# Shaping a minibinder against an HxlR-type helix-turn-helix protein

The target is an HxlR-type helix-turn-helix protein from Nitrobacteraceae, possibly just one domain of it.

Target sequence: MREPSFSRLNCSIARSLAVLGDAWSLLILRDALAGVRTFEGFTSGLGIARNTLTDRLRHLVEEGMLTQMDVGKRGTRFEYVPTVKAKEFQVALMAIMQWGDRWVSGRGNEPAVAFDRVSESAVAPLVLRSTSGRTVSSDELMYKPGRGATPVTRDYLTAKNKRLTRKPV

The starting design is a helical minibinder of 77 residues: GLTPEKRQFNRLSKRNQRRVDFYLKIVHKYDDKIDPLNAKIKRLGGPDRNPELKAMVDDLEAQQDYVIAKAAEVMEQ

Predicted complex (target, then binder):
Amino acid sequence: MREPSFSRLNCSIARSLAVLGDAWSLLILRDALAGVRTFEGFTSGLGIARNTLTDRLRHLVEEGMLTQMDVGKRGTRFEYVPTVKAKEFQVALMAIMQWGDRWVSGRGNEPAVAFDRVSESAVAPLVLRSTSGRTVSSDELMYKPGRGATPVTRDYLTAKNKRLTRKPV
Amino acid sequence: GLTPEKRQFNRLSKRNQRRVDFYLKIVHKYDDKIDPLNAKIKRLGGPDRNPELKAMVDDLEAQQDYVIAKAAEVMEQ
């Protein structure tokens, strides 16, 4: 269930959680990006209750993640097509999958392996990379106030960054 | 009121409304080819027993899916 206040937090991750809603919305989006477009396709793939699926599809359409198309010749027949906004989220889903493969399923027990069908090569591990080209570890990250930072956020990050300059890398 | 699809369609320019309608017409022409094949598959014991007919449907549906994606791109404009 989406928390109503997430969109108002001064945090892009929290705001993204408001767009995505919950675990069902993430799995619906995963399946939509894999080519599932019909209500029946989502129910059969996920085992999700119909009223829940209705609510989640409405939310994803409202947030611009899916386009609802009426493709019926006689009467209504809806299909749900991922938008550019949704396709840009593919990298985040891949990061969740790679983390889950390592820490939840375990090496050698991956349920699926992602491939680039053009080169027939596996998708490489995702890494954090700075604009200098350097791969950045979690311990090496810091956050500076952005243009959208409130005064509270700015003060918090400034204080936190002073502590980081004291730590060995 | 109006569905999200109809509200989004109504906000398009007249040119883009005509483009969506054109693409949907092609989608429906694919339905005209797909529907008889699916009916034949059902009469002949289902898709597992009729792999060649199922492959024909799958190919037509892939082509139709491409056209639906084009219509959806216009709807985003």
């Amino acid at each position: 269930m989406r928390e109503p206040s997430f969109s108002r937090l001064n945090c892009s991750i929290a705001r993204s959680l408001a767009v995505l809603g919950d675990a069902w919305s993430l799995l619906i989006l995963r399946d939509a990006l894999a080519g599932v477009r019909t209500f029946e396709g989502f129910t059969s793939g996920l085992g999700i209750a119909r009223n829940t699926l209705t609510d989640r599809l409405r939310h994803l359409v409202e947030e611009g993640m899916l386009t609802q198309m009426d493709v019926g010749k006689r009467g209504t027949r809806f299909e749900y097509v991922p938008t550019v906004k949704a396709k840009e989220f593919q990298v985040a889903l891949m990061a969740i999958m790679q983390w889950g493969d390592r820490w939840v399923s375990g090496r050698g027990n991956e349920p699926a392996v992602a491939f680039d069908r053009v080169s027939e090569s596996a998708v490489a591990p995702l890494v954090l990379r700075s604009t200098s080209g350097r791969t950045v570890s979690s311990d090496e990250l810091m956050y500076k106030p952005g243009r959208g930072a409130t005064p509270v956020t700015r003060d918090y990050l400034t204080a936190k960054n002073k502590r980081l300059t004291r730590k060995p890398v | 009121g109006l569905t999200p699809e109809k509200r989004q369609f109504n906000r398009l320019s007249k040119r883009n409304q005509r483009r969506v309608d054109f693409y949907l017409k092609i989608v429906h022409k694919y339905d005209d080819k797909i529907d008889p094949l699916n009916a034949k598959i059902k009469r002949l014991g289902g898709p597992d027993r009729n792999p060649e007919l199922k492959a024909m449907v799958d190919d037509l549906e892939a082509q139709q899916d491409y056209v639906i994606a084009k219509a959806a791109e216009v709807m985003e404009q």

The site centres on two target strands and the loop between them, running from Thr67 to Val81, with Arg37, Thr83 and Val84 nearby. Every structure and change in binding here is predicted rather than measured. Each round makes one mutation in the running best.

## Helices 2 and 3 of the binder

Round 1 changes arginine 43 to lysine on helix 2, where the arginine makes no lasting target contact. Would this hurt the binder's grip?

Prediction: No, binding should hold steady. Lysine keeps the charge and likewise stays clear of the target. Arg43 is retained.

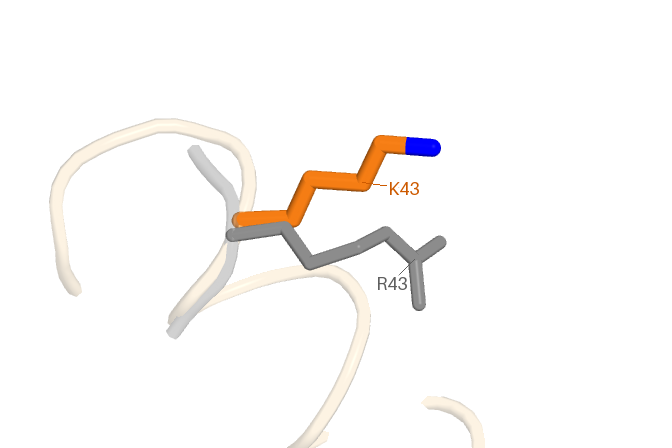
Arginine 43 to lysine, with no target residue near enough to draw; close-ups show old side chains gray, new ones orange and target residues blue. Only one of the repeated predictions is pictured each time, with dashes for its possible hydrogen bonds; some don't hold up in repeat predictions, and the text doesn't count them.

Round 2 changes alanine 69 to valine on helix 3, where the alanine grazes target Arg37 and Val81. Does this bring stronger binding?

Prediction: Yes, binding strengthens, and this becomes the running best. Valine only brushes the same residues, while binder Asp65 loses a backbone hydrogen bond to Arg37. Extra nonpolar bulk may help, but the contacts do not explain the gain.

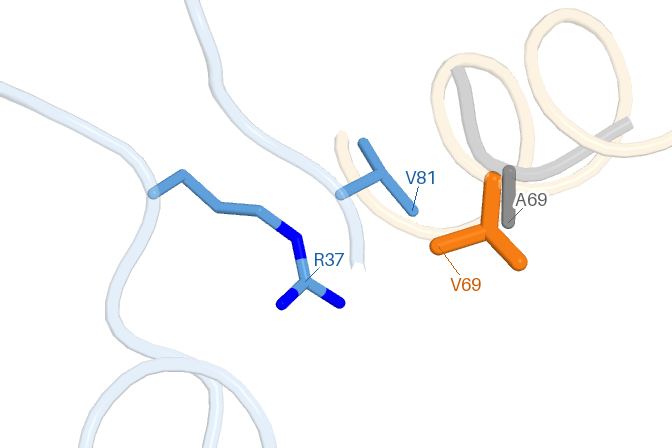
Alanine 69 to valine, beside target Arg37 and Val81.

Round 3 changes histidine 28 to glutamine. This helix 2 histidine hydrogen-bonds to the backbone of target Val71 and Gly72 and rests against Gly72 and Lys73. Help, hindrance or neither?

Prediction: A large hindrance. Glutamine loses the Val71 bond and the packing against Gly72. The rigid ring probably fits this loop better than a flexible amide.

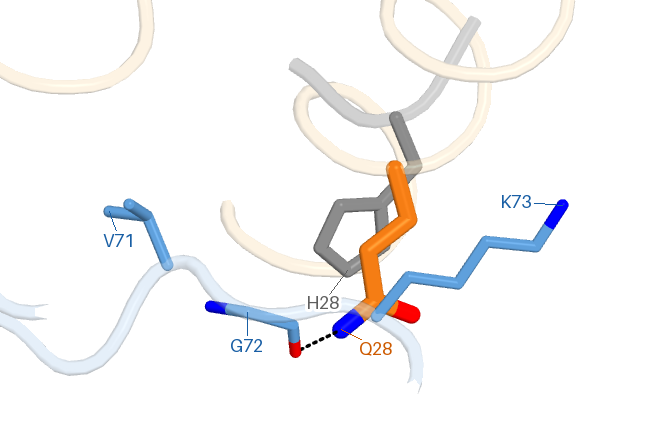
Histidine 28 to glutamine, with target Val71, Gly72 and Lys73.

Round 4 changes alanine 72 to glycine on helix 3, where the alanine nestles against target Thr67, Met69 and Val81. True or false: variant and running best bind about equally?

Prediction: False; the variant binds far worse. Glycine only skims Thr67 and Met69. Removing the methyl group likely leaves a gap and loosens the helix.

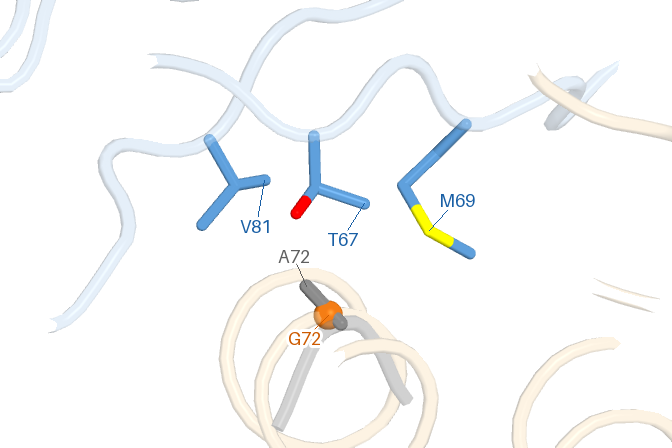
Alanine 72 to glycine, with target Thr67, Met69 and Val81.

Round 5 changes valine 69 to proline, replacing a light touch on target Arg37 and Val81. Does this compromise recognition?

Prediction: Yes, recognition suffers. Proline brushes only Val81 and, lacking a backbone NH, probably strains helix 3.

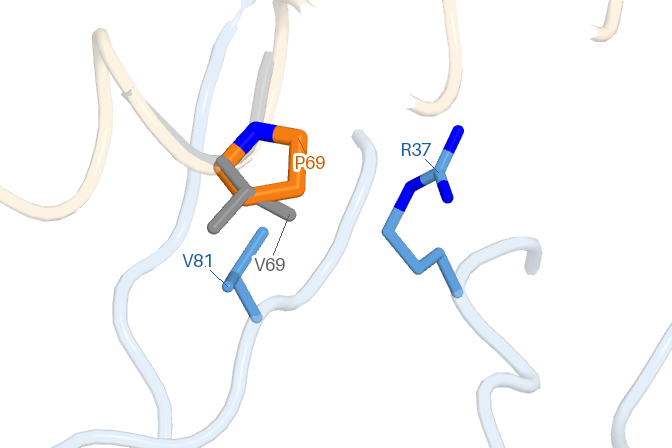
Valine 69 to proline, beside target Arg37 and Val81.

## Around the target's loop and Thr83

Round 6 changes aspartate 31 to glutamate on helix 2, where the aspartate forms a salt bridge with target Arg77. Would this hurt the grip?

Prediction: Yes, it would weaken binding. The bridge survives, so the contacts offer no explanation; a longer side chain may be costlier to hold in place.

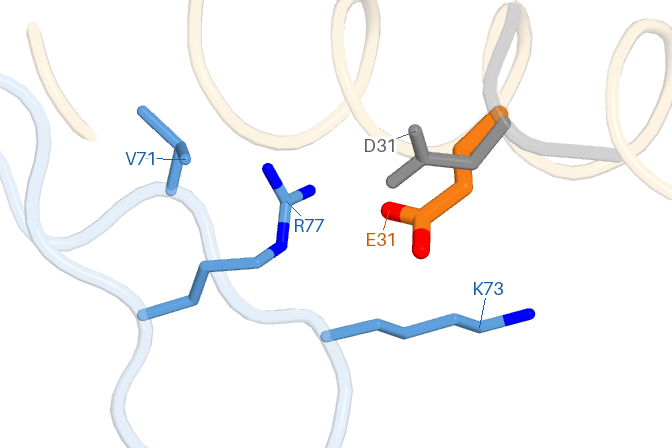
Aspartate 31 to glutamate, with target Val71, Lys73 and Arg77.

Round 7 changes aspartate 32 to glutamate. This neighbouring aspartate forms a salt bridge with target Lys73. Does binding strengthen?

Prediction: No, it weakens greatly. Again the bridge remains, suggesting that reach matters as well as charge.

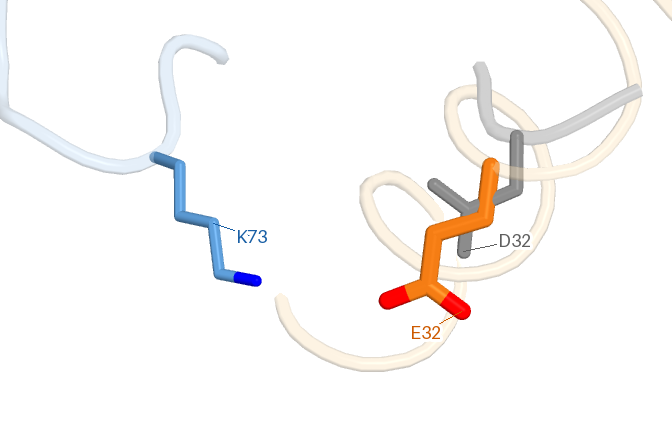
Aspartate 32 to glutamate, facing target Lys73.

Round 8 changes leucine 24 to aspartate on helix 2, where the leucine leans on target Val71. What is the verdict?

Prediction: A major hindrance. The variant finds no reliable placement on the target. A charge against the nonpolar valine would presumably shed water with nothing to pair with.

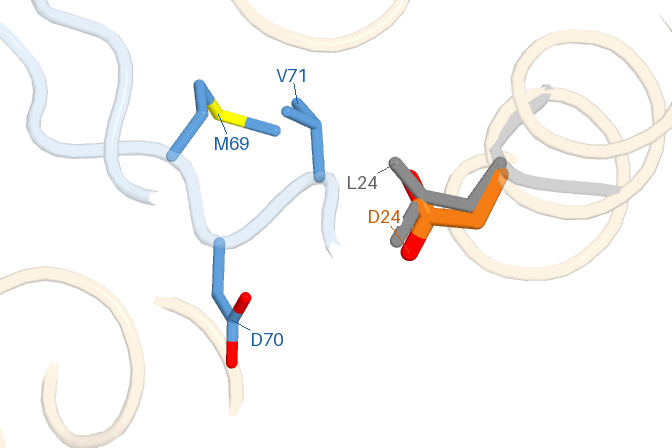
Leucine 24 to aspartate, overlaid on the earlier design's pose, with target Met69, Asp70 and Val71.

Round 9 changes aspartate 31 to asparagine, returning to the partner of target Arg77. Claim: binding stays about equal. True or false?

Prediction: False; it is much worse. Asparagine hydrogen-bonds to Arg77 and the Val71 backbone, but cannot form a salt bridge. Binder Val27 now meets Val71, while Leu24 leaves it and Asp32 loses Lys73. The charge may help hold helix 2 in position.

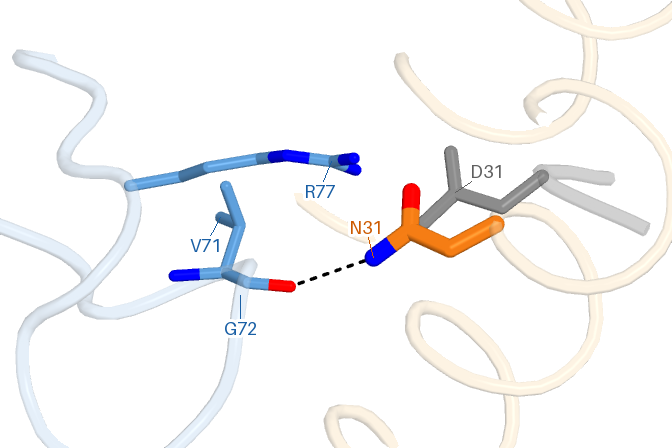
Aspartate 31 to asparagine, with target Val71, Gly72 and Arg77.

Round 10 changes glutamate 76 to leucine. This helix 3 glutamate lies against target Thr83 and hydrogen-bonds to the Val84 backbone. Is recognition compromised?

Prediction: Yes, severely. Leucine still touches Thr83 but cannot accept the hydrogen bond, likely leaving that backbone group unpaired.

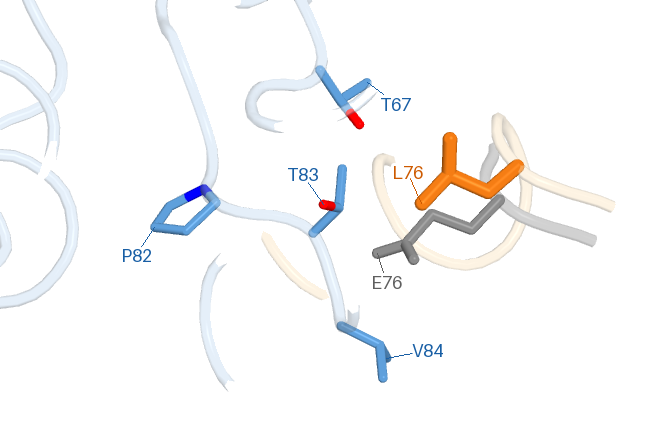
Glutamate 76 to leucine, with target Thr67, Pro82, Thr83 and Val84.

Round 11 changes aspartate 32 to tyrosine, at the salt bridge to target Lys73. Would the grip suffer?

Prediction: Yes, badly. Tyrosine lies against Lys73, and binder Asp35 takes over the bridge. Neither apparently replaces a short acid at position 32.

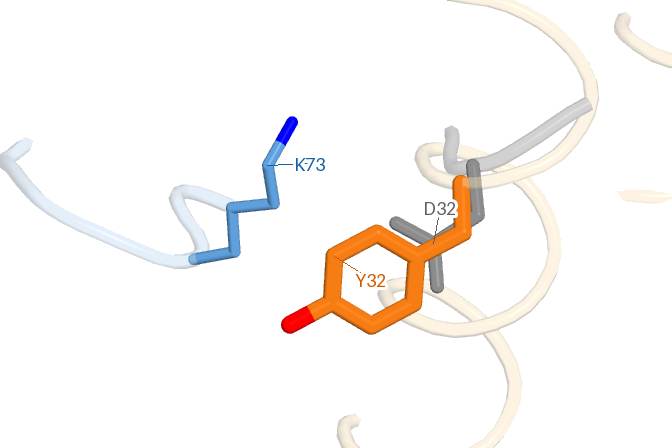
Aspartate 32 to tyrosine, facing target Lys73.

## The target's strands and their edges

Round 12 changes methionine 75 to glutamate on helix 3, where the methionine covers target Thr67 and Met69. Does stronger binding result?

Prediction: No, binding is far weaker. The binder docks differently, with Glu75 hydrogen-bonding to target Thr150 and touching Val152. The original, largely nonpolar patch probably disfavors a charge.

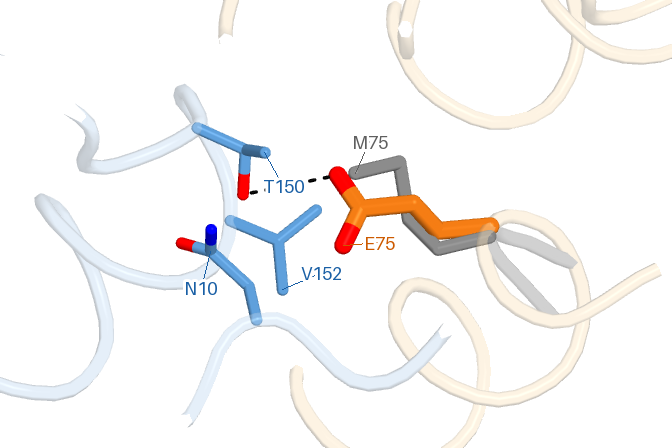
Methionine 75 to glutamate, with the old binder overlaid on the new pose, near target Asn10, Thr150 and Val152.

Round 13 changes alanine 72 to phenylalanine, where the methyl group meets target Thr67, Met69 and Val81. Help, hindrance or neither?

Prediction: A large hindrance. The ring additionally reaches Glu79 and Tyr80, but binder Ile68 leaves target Val71 and binder Glu76 leaves Thr83. The bulk seems to shift helix 3, so touching more residues need not mean a better fit.

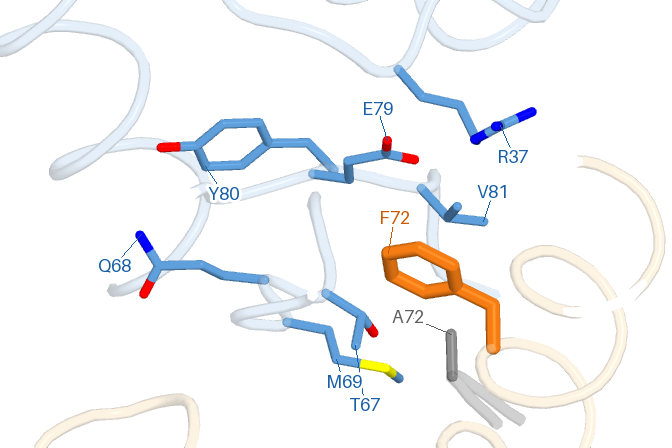
Alanine 72 to phenylalanine, with target Arg37, Thr67 to Met69, and Glu79 to Val81.

Round 14 changes aspartate 32 to asparagine, again opposite target Lys73. True or false: binding is about equal?

Prediction: False; it falls sharply. A hydrogen bond replaces the salt bridge. Alongside glutamate and tyrosine, this suggests that both aspartate's charge and its size matter.

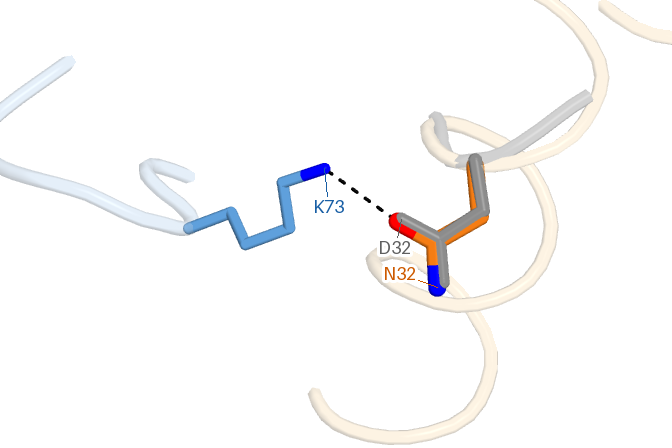
Aspartate 32 to asparagine, facing target Lys73.

Round 15 changes alanine 72 to tyrosine, amid target Thr67, Met69 and Val81. Does this compromise recognition?

Prediction: Yes, heavily. No dependable binding arrangement emerges. With glycine and phenylalanine also losing, the space appears sized for a methyl group.

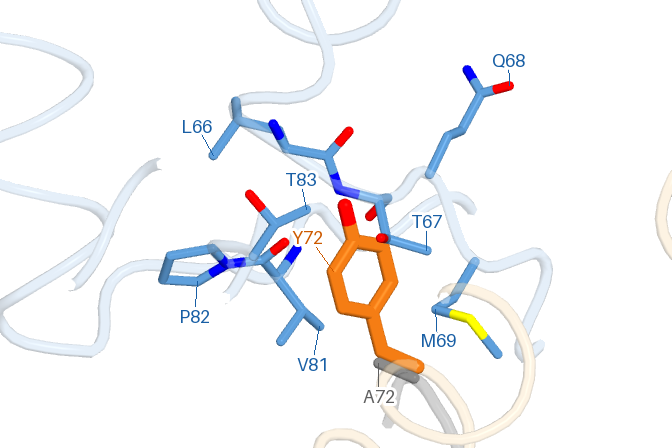
Alanine 72 to tyrosine, overlaid on the earlier design's pose, with target Leu66 to Met69 and Val81 to Thr83.

Round 16 changes glutamate 76 to aspartate, at the contact with target Thr83 and the Val84 backbone. Would this hurt the grip?

Prediction: Yes, though less than leucine does. Both interactions persist, so the contacts leave the loss unexplained. The shorter acid may reach the backbone less comfortably.

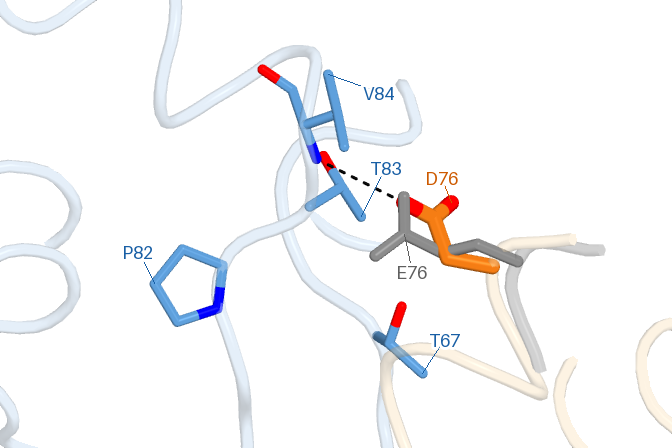
Glutamate 76 to aspartate, with target Thr67, Pro82, Thr83 and Val84.

## Helix 1 of the binder

Round 17 changes glutamate 5 to phenylalanine, where the glutamate lies along target Gln68, Met69 and Asp70. Does this bring stronger binding?

Prediction: Yes, and it becomes the running best. Phe5 covers the same residues and makes a backbone hydrogen bond to Gln68. Binder Thr3 now meets target Phe78, and Pro4 meets Gln68. The ring probably offers a broader packing surface while removing a negative charge near Asp70.

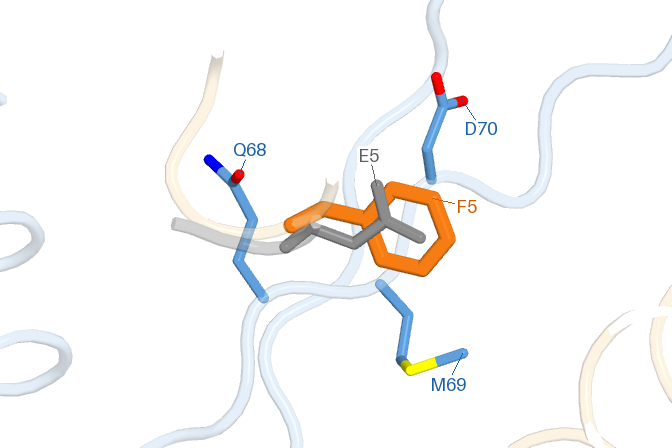
Glutamate 5 to phenylalanine, with target Gln68, Met69 and Asp70.

Round 18 changes phenylalanine 5 to tyrosine, where the ring spans target Gln68 to Asp70 and the backbone bonds to Gln68. Help, hindrance or neither?

Prediction: Neither, really. The contacts are unchanged, so the hydroxyl seems to add little. Phe5 stays.

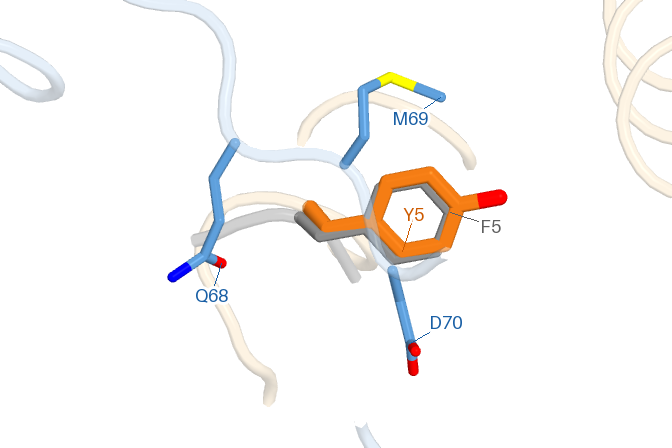
Phenylalanine 5 to tyrosine, with target Gln68, Met69 and Asp70.

## The whole interface

The overall best carries alanine 69 to valine and glutamate 5 to phenylalanine. It is predicted to bind far better than the start, with a confidently modelled interface.

Final sequence: GLTPFKRQFNRLSKRNQRRVDFYLKIVHKYDDKIDPLNAKIKRLGGPDRNPELKAMVDDLEAQQDYVIVKAAEVMEQ

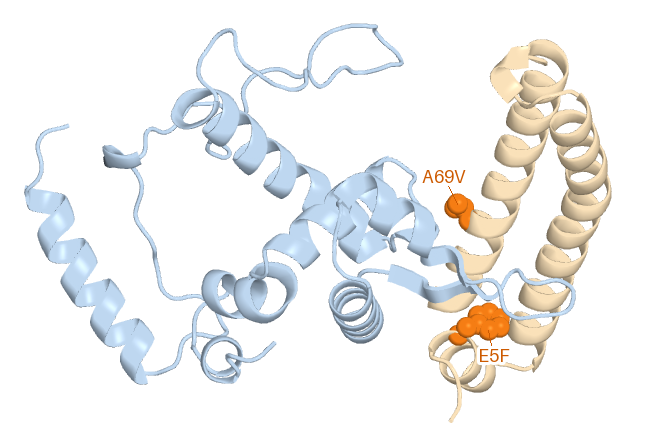
The final complex, target pale blue and binder pale orange, with side chains that differ from the start as orange spheres.

The predictions favor close nonpolar packing across the target's strands. On the binder, that means an aromatic ring at position 5, alanine at 72, methionine at 75, and leucine at 24 against target Val71, with valine preferred at 69. Binder Ile68 adds packing and Asp65 pairs with target Arg37, though neither is varied here.

Around that packing, the predictions favor precisely sized polar groups: binder His28 on the target loop's backbone, short acids at 31 and 32 for target Arg77 and Lys73, and glutamate at 76 for the Val84 backbone. They argue against acids at 24 or 75, glycine or large rings at 72, proline at 69, and neutralizing or resizing the acids at 31, 32 and 76.